# Substitutions in a minibinder against thioredoxin

The target is thioredoxin from Magnetococcaceae.

Target sequence: MGYIEDITELQFENRVLDVGQPVLVKFWAEWCGNSRRMIPVLEEVAQQIHPAVQVVRMNIDHSPNLPGRFGVRGVPVFMLFDQGRIRDLRTGVMDEGEFTQWVEALIG

Starting minibinder: MSERFEINFAGLEQLRNFVASGGSISEEEFNSESVLKLLDPKTKKELEKLFKKSPEAEKEFMILARYILNQQ

Here is the predicted structure of the unmutated complex.
């Protein structure tokens, strides 16, 4: 939690696109068990990649427009942005090692 | 939101509608040229202009397009 910022869709441009370092975005919902299962995994990953990569999350039930525009339907969805551009995305559950490997391969 | 995302979102919406209507494309057809053919002519033209100026925008669009087109 200390390494993961909750953002609204109104903050997306300033917190994700207009940031000089990579940003990992989690789209999530309280009703989704898989999304909740990923909480401790993401917390550990965020700590490991800090401060090189910022980690934020966006609650899809509180963000009525932007998740759908990106095509998000089920959660969790993880998108990695770099220089304001999407580099890759992953869906569903990953263990910590798998997740860390994915992020580190993309930032290099 | 930047102009490139508004253009991207217009195209992505049309891809979502294509999938929602039961449309699909083969793995062989999963390339920029073939995906853009699924869009109305105006949106296709705008995305072609964007991709000519920015190969990185093309990569970004195709990541999202792949995600959307694989949802069934």
């Amino acid at each position: 939690m200390g390494y993961i910022e909750d953002i609204t869709e109104l903050q997306f441009e300033n917190r994700v696109l207009d940031v000089g370092q990579p940003v990992l975005v989690k789209f999530w919902a309280e009703w989704c068990g898989n999304s909740r299962r990923m909480i401790p995994v993401l917390e550990e990953v965020a700590q490991q990649i800090h401060p090189a990569v910022q980690v934020v999350r966006m609650n899809i039930d509180h963000s009525p427009n932007l998740p759908g525009r990106f095509g998000v339907r089920g959660v969790p969805v993880f998108m990695l942005f770099d220089q304001g551009r999407i580099r890759d995305l992953r869906t569903g559950v990953m263990d910590e090692g798998e997740f860390t490997q994915w992020v580190e391969a993309l930032i290099g | 939101m930047s102009e490139r995302f508004e253009i991207n979102f217009a195209g992505l919406e049309q891809l979502r509608n294509f999938v929602a209507s039961g449309g699909s494309i083969s793995e062989e057809e999963f390339n920029s040229e073939s995906v853009l053919k699924l869009l109305d002519p105006k949106t296709k033209k705008e995305l072609e202009k964007l991709f000519k100026k920015s190969p990185e925008a093309e990569k970004e669009f195709m990541i999202l397009a792949r995600y959307i087109l694989n949802q069934q």

Every structure and binding effect here comes from computation, not from measurement.

1. We begin with Phe9Leu and Leu64Lys. Phe9, in the binder's first helix, rests against target Leu66, Arg69 and Phe70, while Leu64, in its fourth helix, meets target Phe70 and Ile86. Following these substitutions, the target is predicted to be bound far more weakly, so the starting sequence remains our working design. No reliable binding arrangement emerges. Placing a charge against hydrophobic side chains is probably costly, though the loss of the aromatic ring may also matter.

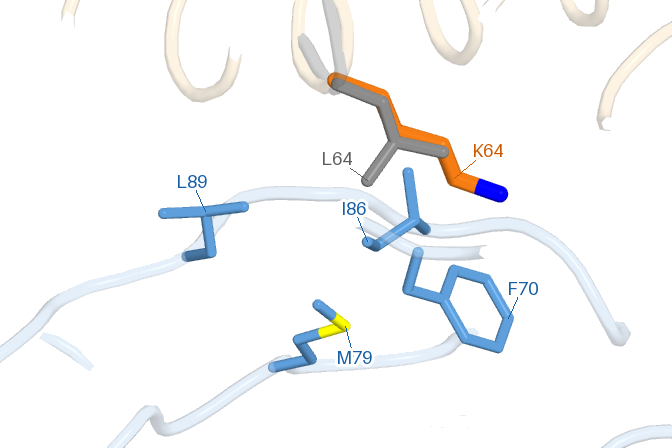
Leu64Lys overlaid on the earlier pose, with the old side chain gray, the new one orange, and target Phe70, Met79, Ile86 and Leu89 blue. Only one of the repeated predictions is pictured each time, with dashes for its possible hydrogen bonds; a bond that most other predictions lack is treated as absent in the text.

2. Next come Phe9Tyr, Arg16Lys and Tyr67Asp. Along the first helix from Phe9, Arg16 hydrogen-bonds to the target backbone at Gly68 and Arg69. Tyr67, in the fourth helix, covers target Gly71, Val72, Leu89 and Thr91. If these substitutions are introduced, binding is expected to weaken greatly. The binder cannot be placed with confidence. Aspartate seems a poor match for that largely nonpolar patch, but we cannot separate the three effects.

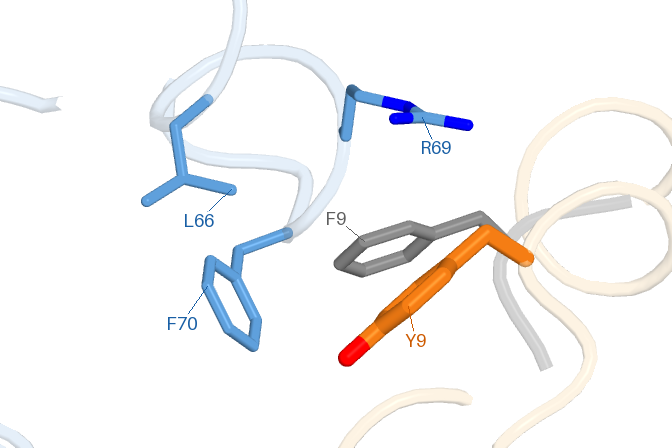
Phe9Tyr overlaid on the earlier pose, beside target Leu66, Arg69 and Phe70.

3. This step pairs Ser21Lys, at a first-helix position with no lasting target contact, with Tyr67His, over the patch we just met. Predicted binding afterward is much weaker. His67 keeps target Leu89 and Thr91 but loses Gly71 and Val72, and binder Arg16 loses its bond to target Arg69. Since Lys21 makes no lasting contact either, the smaller, more polar ring is the likelier cause.

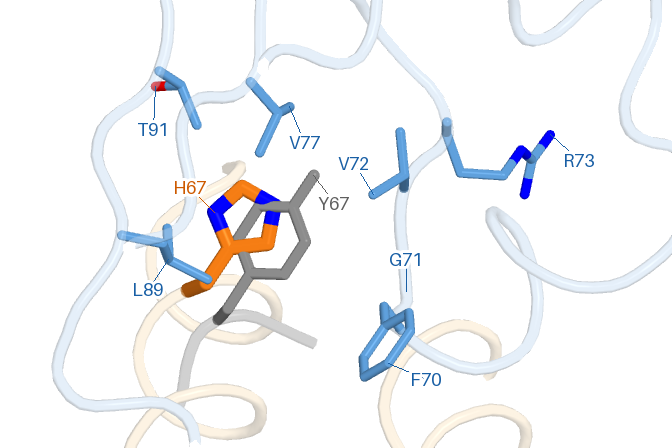
Tyr67His among target Gly71, Val72, Leu89 and Thr91.

4. Now consider Arg16Gln, Lys37Ser and Ile68Val. Arg16 bonds to the target backbone, Lys37 in the second helix has no steady partner, and Ile68 in the fourth lies against target Gly71. The modelled interface is likely better, and this becomes the working design. Gln16 hydrogen-bonds to target Arg73, Val68 only grazes target Phe70 and Gly71, and Ser37 stays unengaged. Removing a positive charge near the target's arginines may help, although no substitution is tested alone.

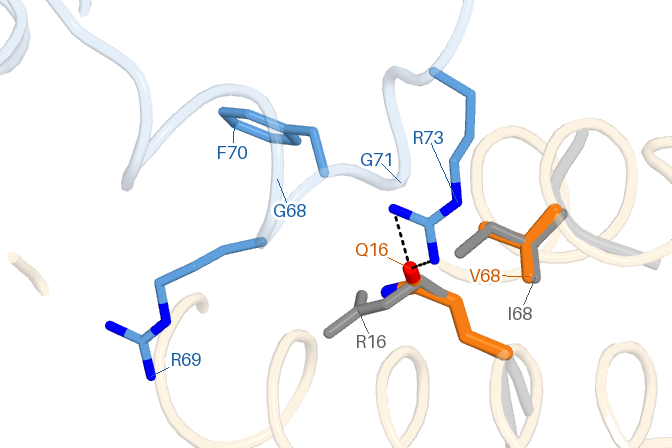
Arg16Gln and Ile68Val with target Gly68, Arg69, Phe70, Gly71 and Arg73.

5. Glu6Asp and Gln16Leu alter two polar contacts on the first helix, a salt bridge to target Arg69 and the hydrogen bond to target Arg73. Looking at this pair, the predicted verdict is unfavorable. Asp6 has no steady contact, Leu16 leans on target Gly71, and binder Met1 loses its backbone bond to target Glu13. Aspartate keeps the charge but, being one carbon shorter, may not reach the arginine.

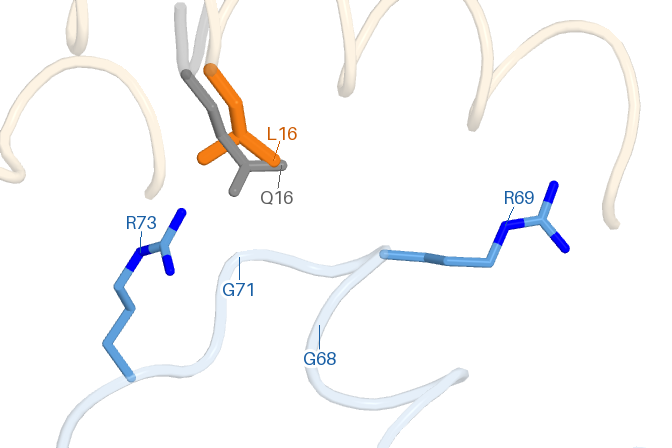
Gln16Leu near target Gly68, Arg69, Gly71 and Arg73.

6. We turn to Phe9Ile and Glu60Lys. Phe9 sits on target Leu66, Arg69 and Phe70. Glu60, in the fourth helix, lies against target Arg85 and Ile86 and hydrogen-bonds to the latter's backbone. The computed effect is a large reduction in binding. There is no dependable complex to inspect, but lysine would plausibly repel Arg85, and isoleucine may not fill the space of a flat ring.

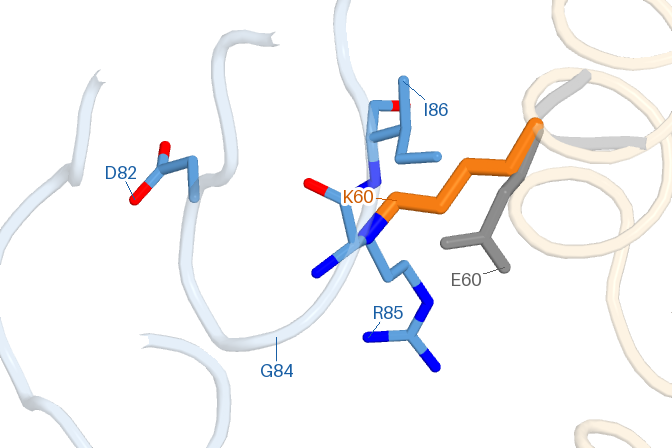
Glu60Lys overlaid on the earlier pose, with target Asp82, Gly84, Arg85 and Ile86.

7. Here we have Gln14Asn and Ser54Asp. Gln14, in the first helix, has no steady target contact, and Ser54, in a loop, just brushes target Arg85. Following these substitutions, the target is predicted to be bound better, and both join the working design. Asp54 forms a salt bridge with Arg85, while Asn14 remains unengaged. The new charge pair is the likelier source of the gain.

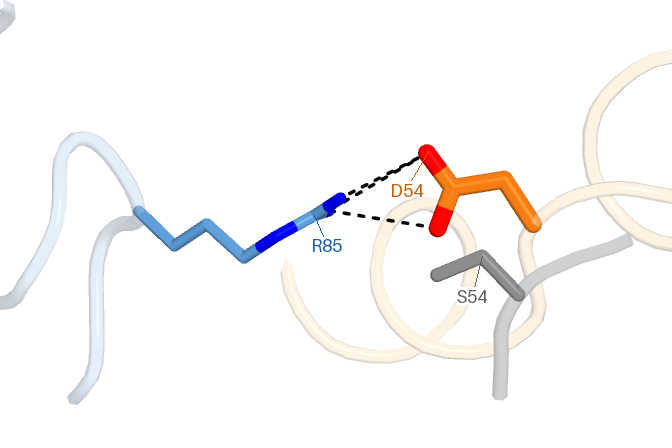
Ser54Asp beside target Arg85.

8. Phe9Glu comes together with Ile63Trp. Phe9 covers its helical patch on the target, while Ile63, in the fourth helix, lies along the target strand from Ile86 to Leu89. With both introduced, binding is expected to weaken sharply. Glu9 makes a salt bridge to target Arg69 and touches Gly68, but leaves Leu66 and Phe70. Trp63 touches only target Asp88. Apparently a salt bridge cannot repay so much lost hydrophobic packing.

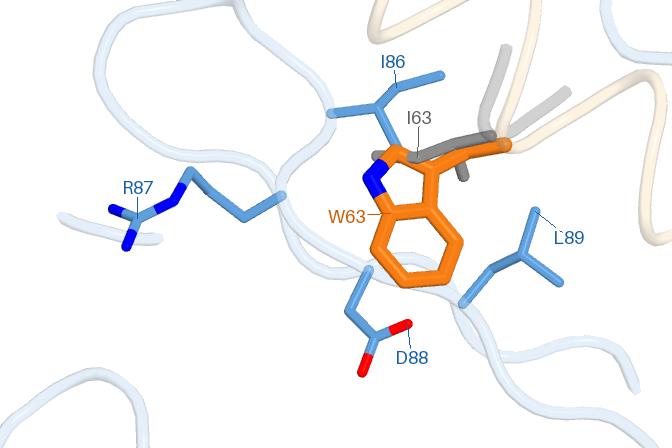
Ile63Trp against target Ile86, Arg87, Asp88 and Leu89.

9. Take Arg4Val, Glu60Arg and Leu64Lys. Arg4, in the first helix, bonds to the backbone of target Gly84 and rests on Arg85 despite their like charges. Glu60 now has a salt bridge to that arginine, and Leu64 contacts target Phe70 and Ile86. Modelled binding afterward is far weaker, with no trustworthy placement of the binder. Repulsion from Arg85 and a charge in a hydrophobic site could both contribute.

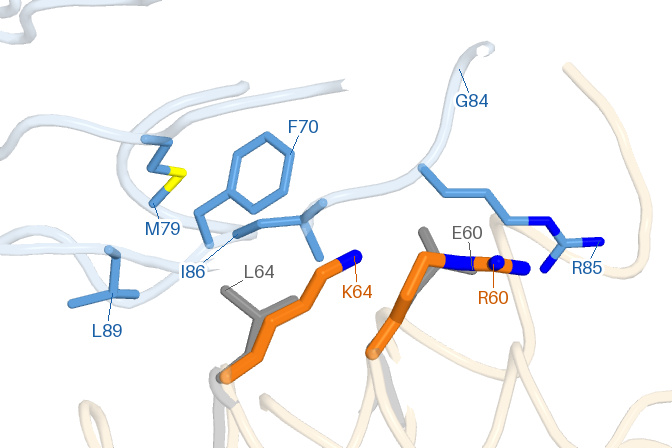
Leu64Lys and Glu60Arg overlaid on the earlier pose, near target Phe70, Met79, Arg85 and Ile86.

10. Glu6Tyr and Ile63Asn replace the partner of target Arg69 and the side chain lying along the target strand. The predicted interface is likely much worse than the working design's. The new contacts are too uncertain to describe. Tyrosine cannot form a salt bridge and asparagine offers little nonpolar surface, so both helices may lose their grip.

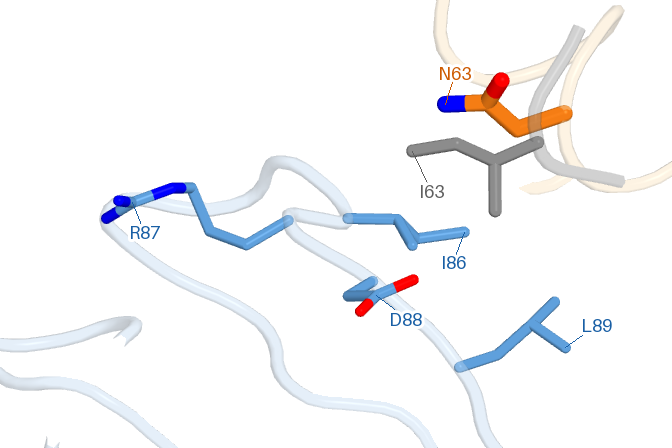
Ile63Asn with target Ile86, Arg87, Asp88 and Leu89.

11. Next are Phe5Met and Val68Ile. Phe5, in the first helix, touches target Leu17 and Phe70, while Val68 hardly reaches target Phe70 and Gly71. For this pair the computed verdict is favorable, and we carry both forward. Met5 keeps only Leu17, the restored Ile68 settles against Gly71, and binder Leu64 gains target Met79. A flexible methionine and a larger residue at 68 may together let the helices seat more closely.

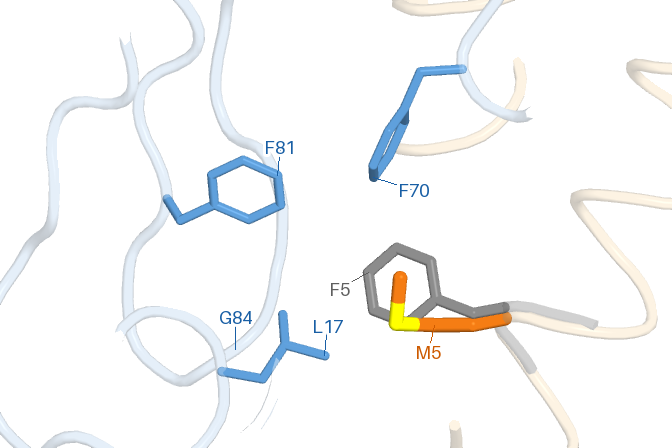
Phe5Met among target Leu17, Phe70, Phe81 and Gly84.

12. This step combines Glu6Lys, Gln16Gly and Ala57Lys. Glu6 pairs with target Arg69, Gln16 now bonds to the backbone of target Gly68, and Ala57, in the fourth helix, skims target Arg85. The predicted effect is a large reduction in binding. Lys6 has no steady partner, Lys57 sits near Arg85, and the Gly16 backbone bonds to target Arg73. Binder Ile7 gains target Phe70, but Arg4 loses its hold on target Gly84 and Arg85, and Ile63 loses target Leu89. Added positive charge probably unsettles this arginine-rich interface.

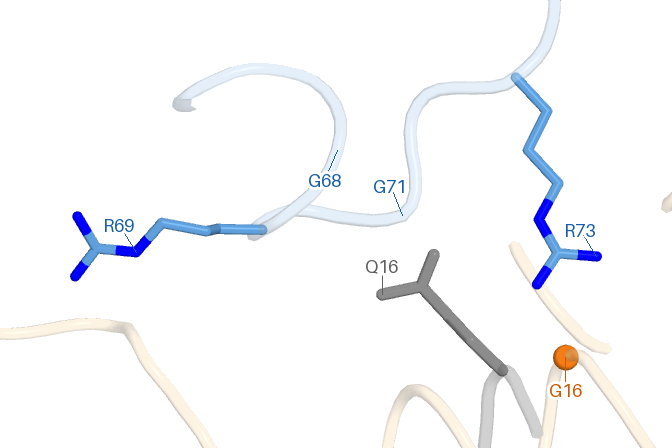
Gln16Gly near target Gly68, Arg69, Gly71 and Arg73.

13. Now we try Arg4Tyr, Leu64Ile and Gln71Asp. Arg4 contacts target Gly84 and Arg85, Leu64 meets target Phe70, Met79 and Ile86, and Gln71, in the binder's tail, bonds to the backbone of target Gly71. Following these substitutions, the target is expected to be bound less well. Tyr4 preserves both contacts, but Ile64 misses Met79 and Asp71 loses the bond. Binder Ile63 also loses target Leu89. These losses seem to outweigh a new bond from binder Tyr67 to the backbone of target Arg73.

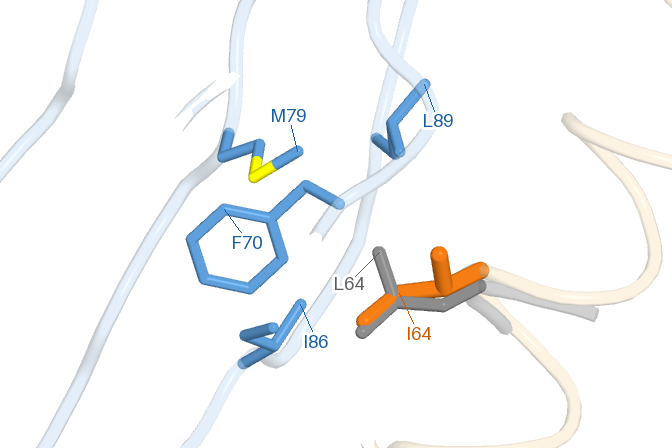
Leu64Ile with target Phe70, Met79, Ile86 and Leu89.

14. Phe9Trp, Glu60Phe and Ile63Val change the ring on target Phe70, the acid paired with target Arg85, and the side chain along the target strand. If all three are introduced, binding is predicted to fall steeply. No convincing complex results, so contacts cannot tell us why. Phenylalanine cannot make the polar bonds of Glu60, and the size changes at 9 and 63 may spoil the fit.

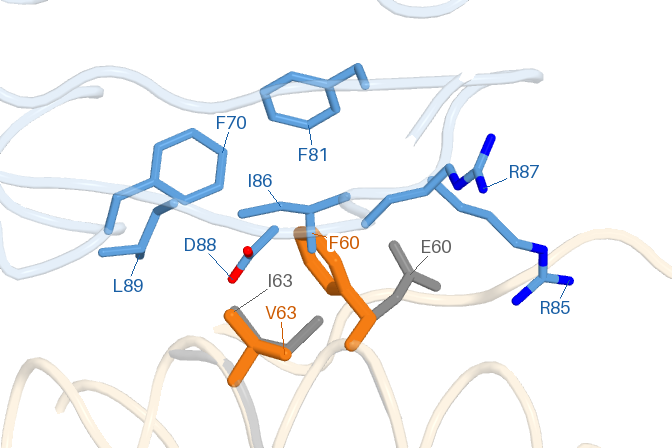
Ile63Val and Glu60Phe overlaid on the earlier pose, along target Arg85 through Leu89.

15. Consider Glu60Gln and Tyr67Phe. Glu60 engages target Arg85 and Ile86, and Tyr67 now includes target Val77 in its patch. Computed binding after these substitutions is weaker. Phe67 keeps all the ring's contacts, and Gln60 keeps the backbone bond but not the salt bridge. Binder Arg4 also lets go of target Gly84 and Arg85, and Leu64 of target Met79. The missing negative charge is the more plausible cause.

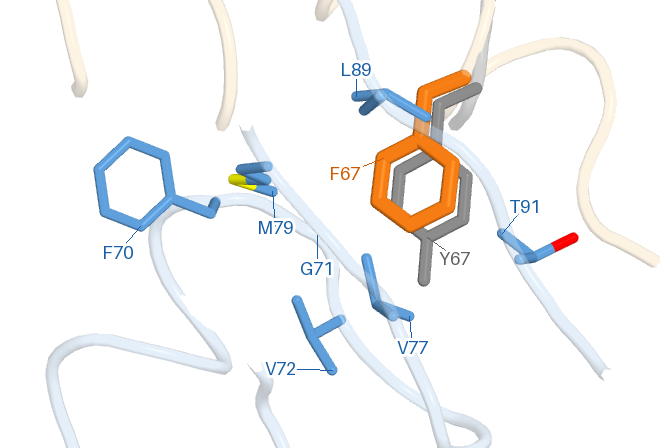
Tyr67Phe over target Gly71, Val72, Val77, Leu89 and Thr91.

16. Gln16Arg and Tyr67Leu replace the residue bonded to target Gly68 and the ring covering that same nonpolar patch. The modelled interface is likely about equal, and the working design stays as it is. Arg16 bonds to the backbone of target Gly68 and Arg69. Leu67 keeps target Gly71, Val72 and Leu89 but loses Val77 and Thr91, while binder Gln71 gains target Arg73. Leucine may be adequate here, or gains and losses may cancel.

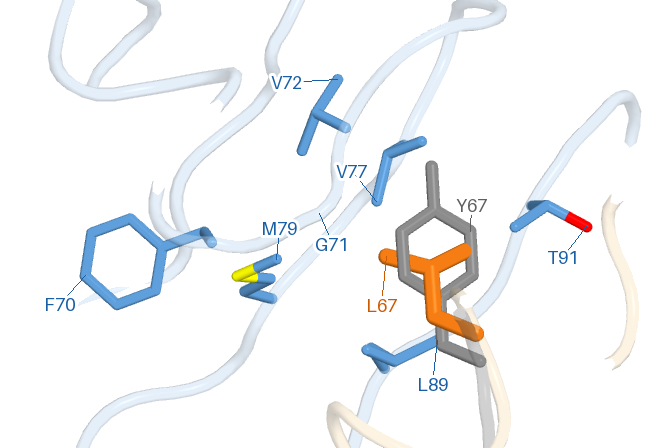
Tyr67Leu with target Gly71, Val72, Val77, Leu89 and Thr91.

17. Ile63Glu and Ile68Val change the fourth helix where it meets the target strand and target Gly71. For these substitutions, the predicted verdict is unfavorable. Glu63 gives up its packing and sits near the like charge of target Asp88, while Val68 makes only glancing contact. Binder Met5 and Leu64 lose target Leu17 and Met79, respectively, and Glu60 loses its salt bridge. Repulsion at the strand may shift the binder, with the shorter valine possibly contributing.

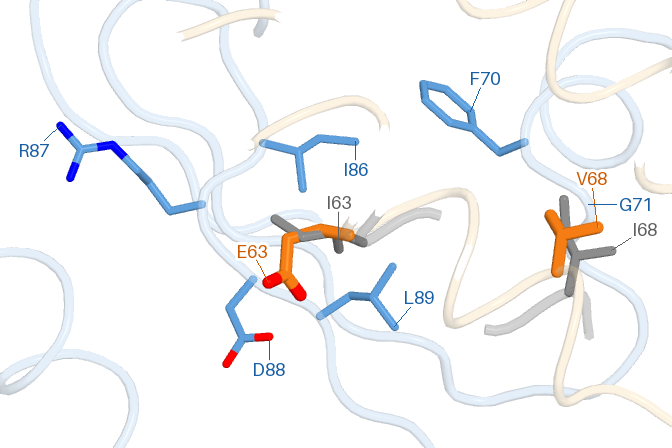
Ile63Glu and Ile68Val with target Phe70, Gly71 and Ile86 through Leu89.

The best design overall is the one from step 11, which is predicted to bind far better than the start, with a confidently modelled interface. It carries Phe5Met, Gln14Asn, Arg16Gln, Lys37Ser and Ser54Asp, with position 68 back at isoleucine.

Final sequence: MSERMEINFAGLENLQNFVASGGSISEEEFNSESVLSLLDPKTKKELEKLFKKDPEAEKEFMILARYILNQQ

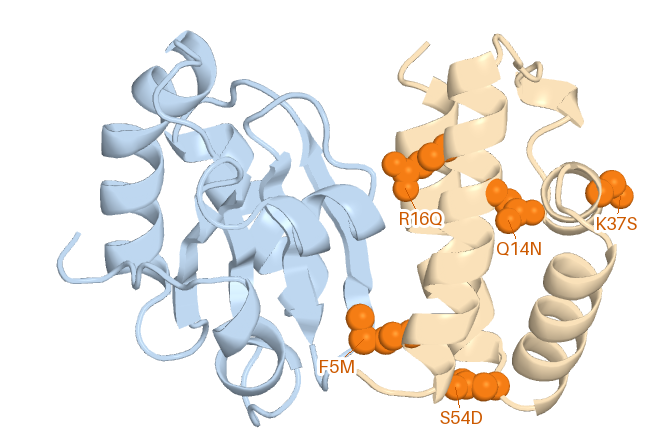
The final complex, with the target pale blue, the binder pale orange, and side chains that differ from the start as orange spheres.

So what does this target want? The predictions favor a hydrophobic center supplied by the binder's first and fourth helices: Phe9 on target Leu66, Arg69 and Phe70, Ile63 along the target strand, and Leu64 against target Phe70, Met79 and Ile86. Met5 and Ile68 are favored as a pair. Position 67 appears to need a sizable, mostly nonpolar side chain, with tyrosine retained and leucine tolerated alongside Arg16.

Around that center, the predictions favor acids facing the target's arginines, with binder Glu6 at Arg69 and binder Asp54 and Glu60 at Arg85. Binder Arg4, Gln16 and Gln71 add hydrogen bonds to the target backbone. Because substitutions always come in groups, each individual preference is an inference. Taken together, the predictions argue against replacing Phe9, shortening Glu6, neutralizing Glu60, putting positive charge at 6, 57 or 60, and placing charged or strongly polar side chains at 63, 64 or 67.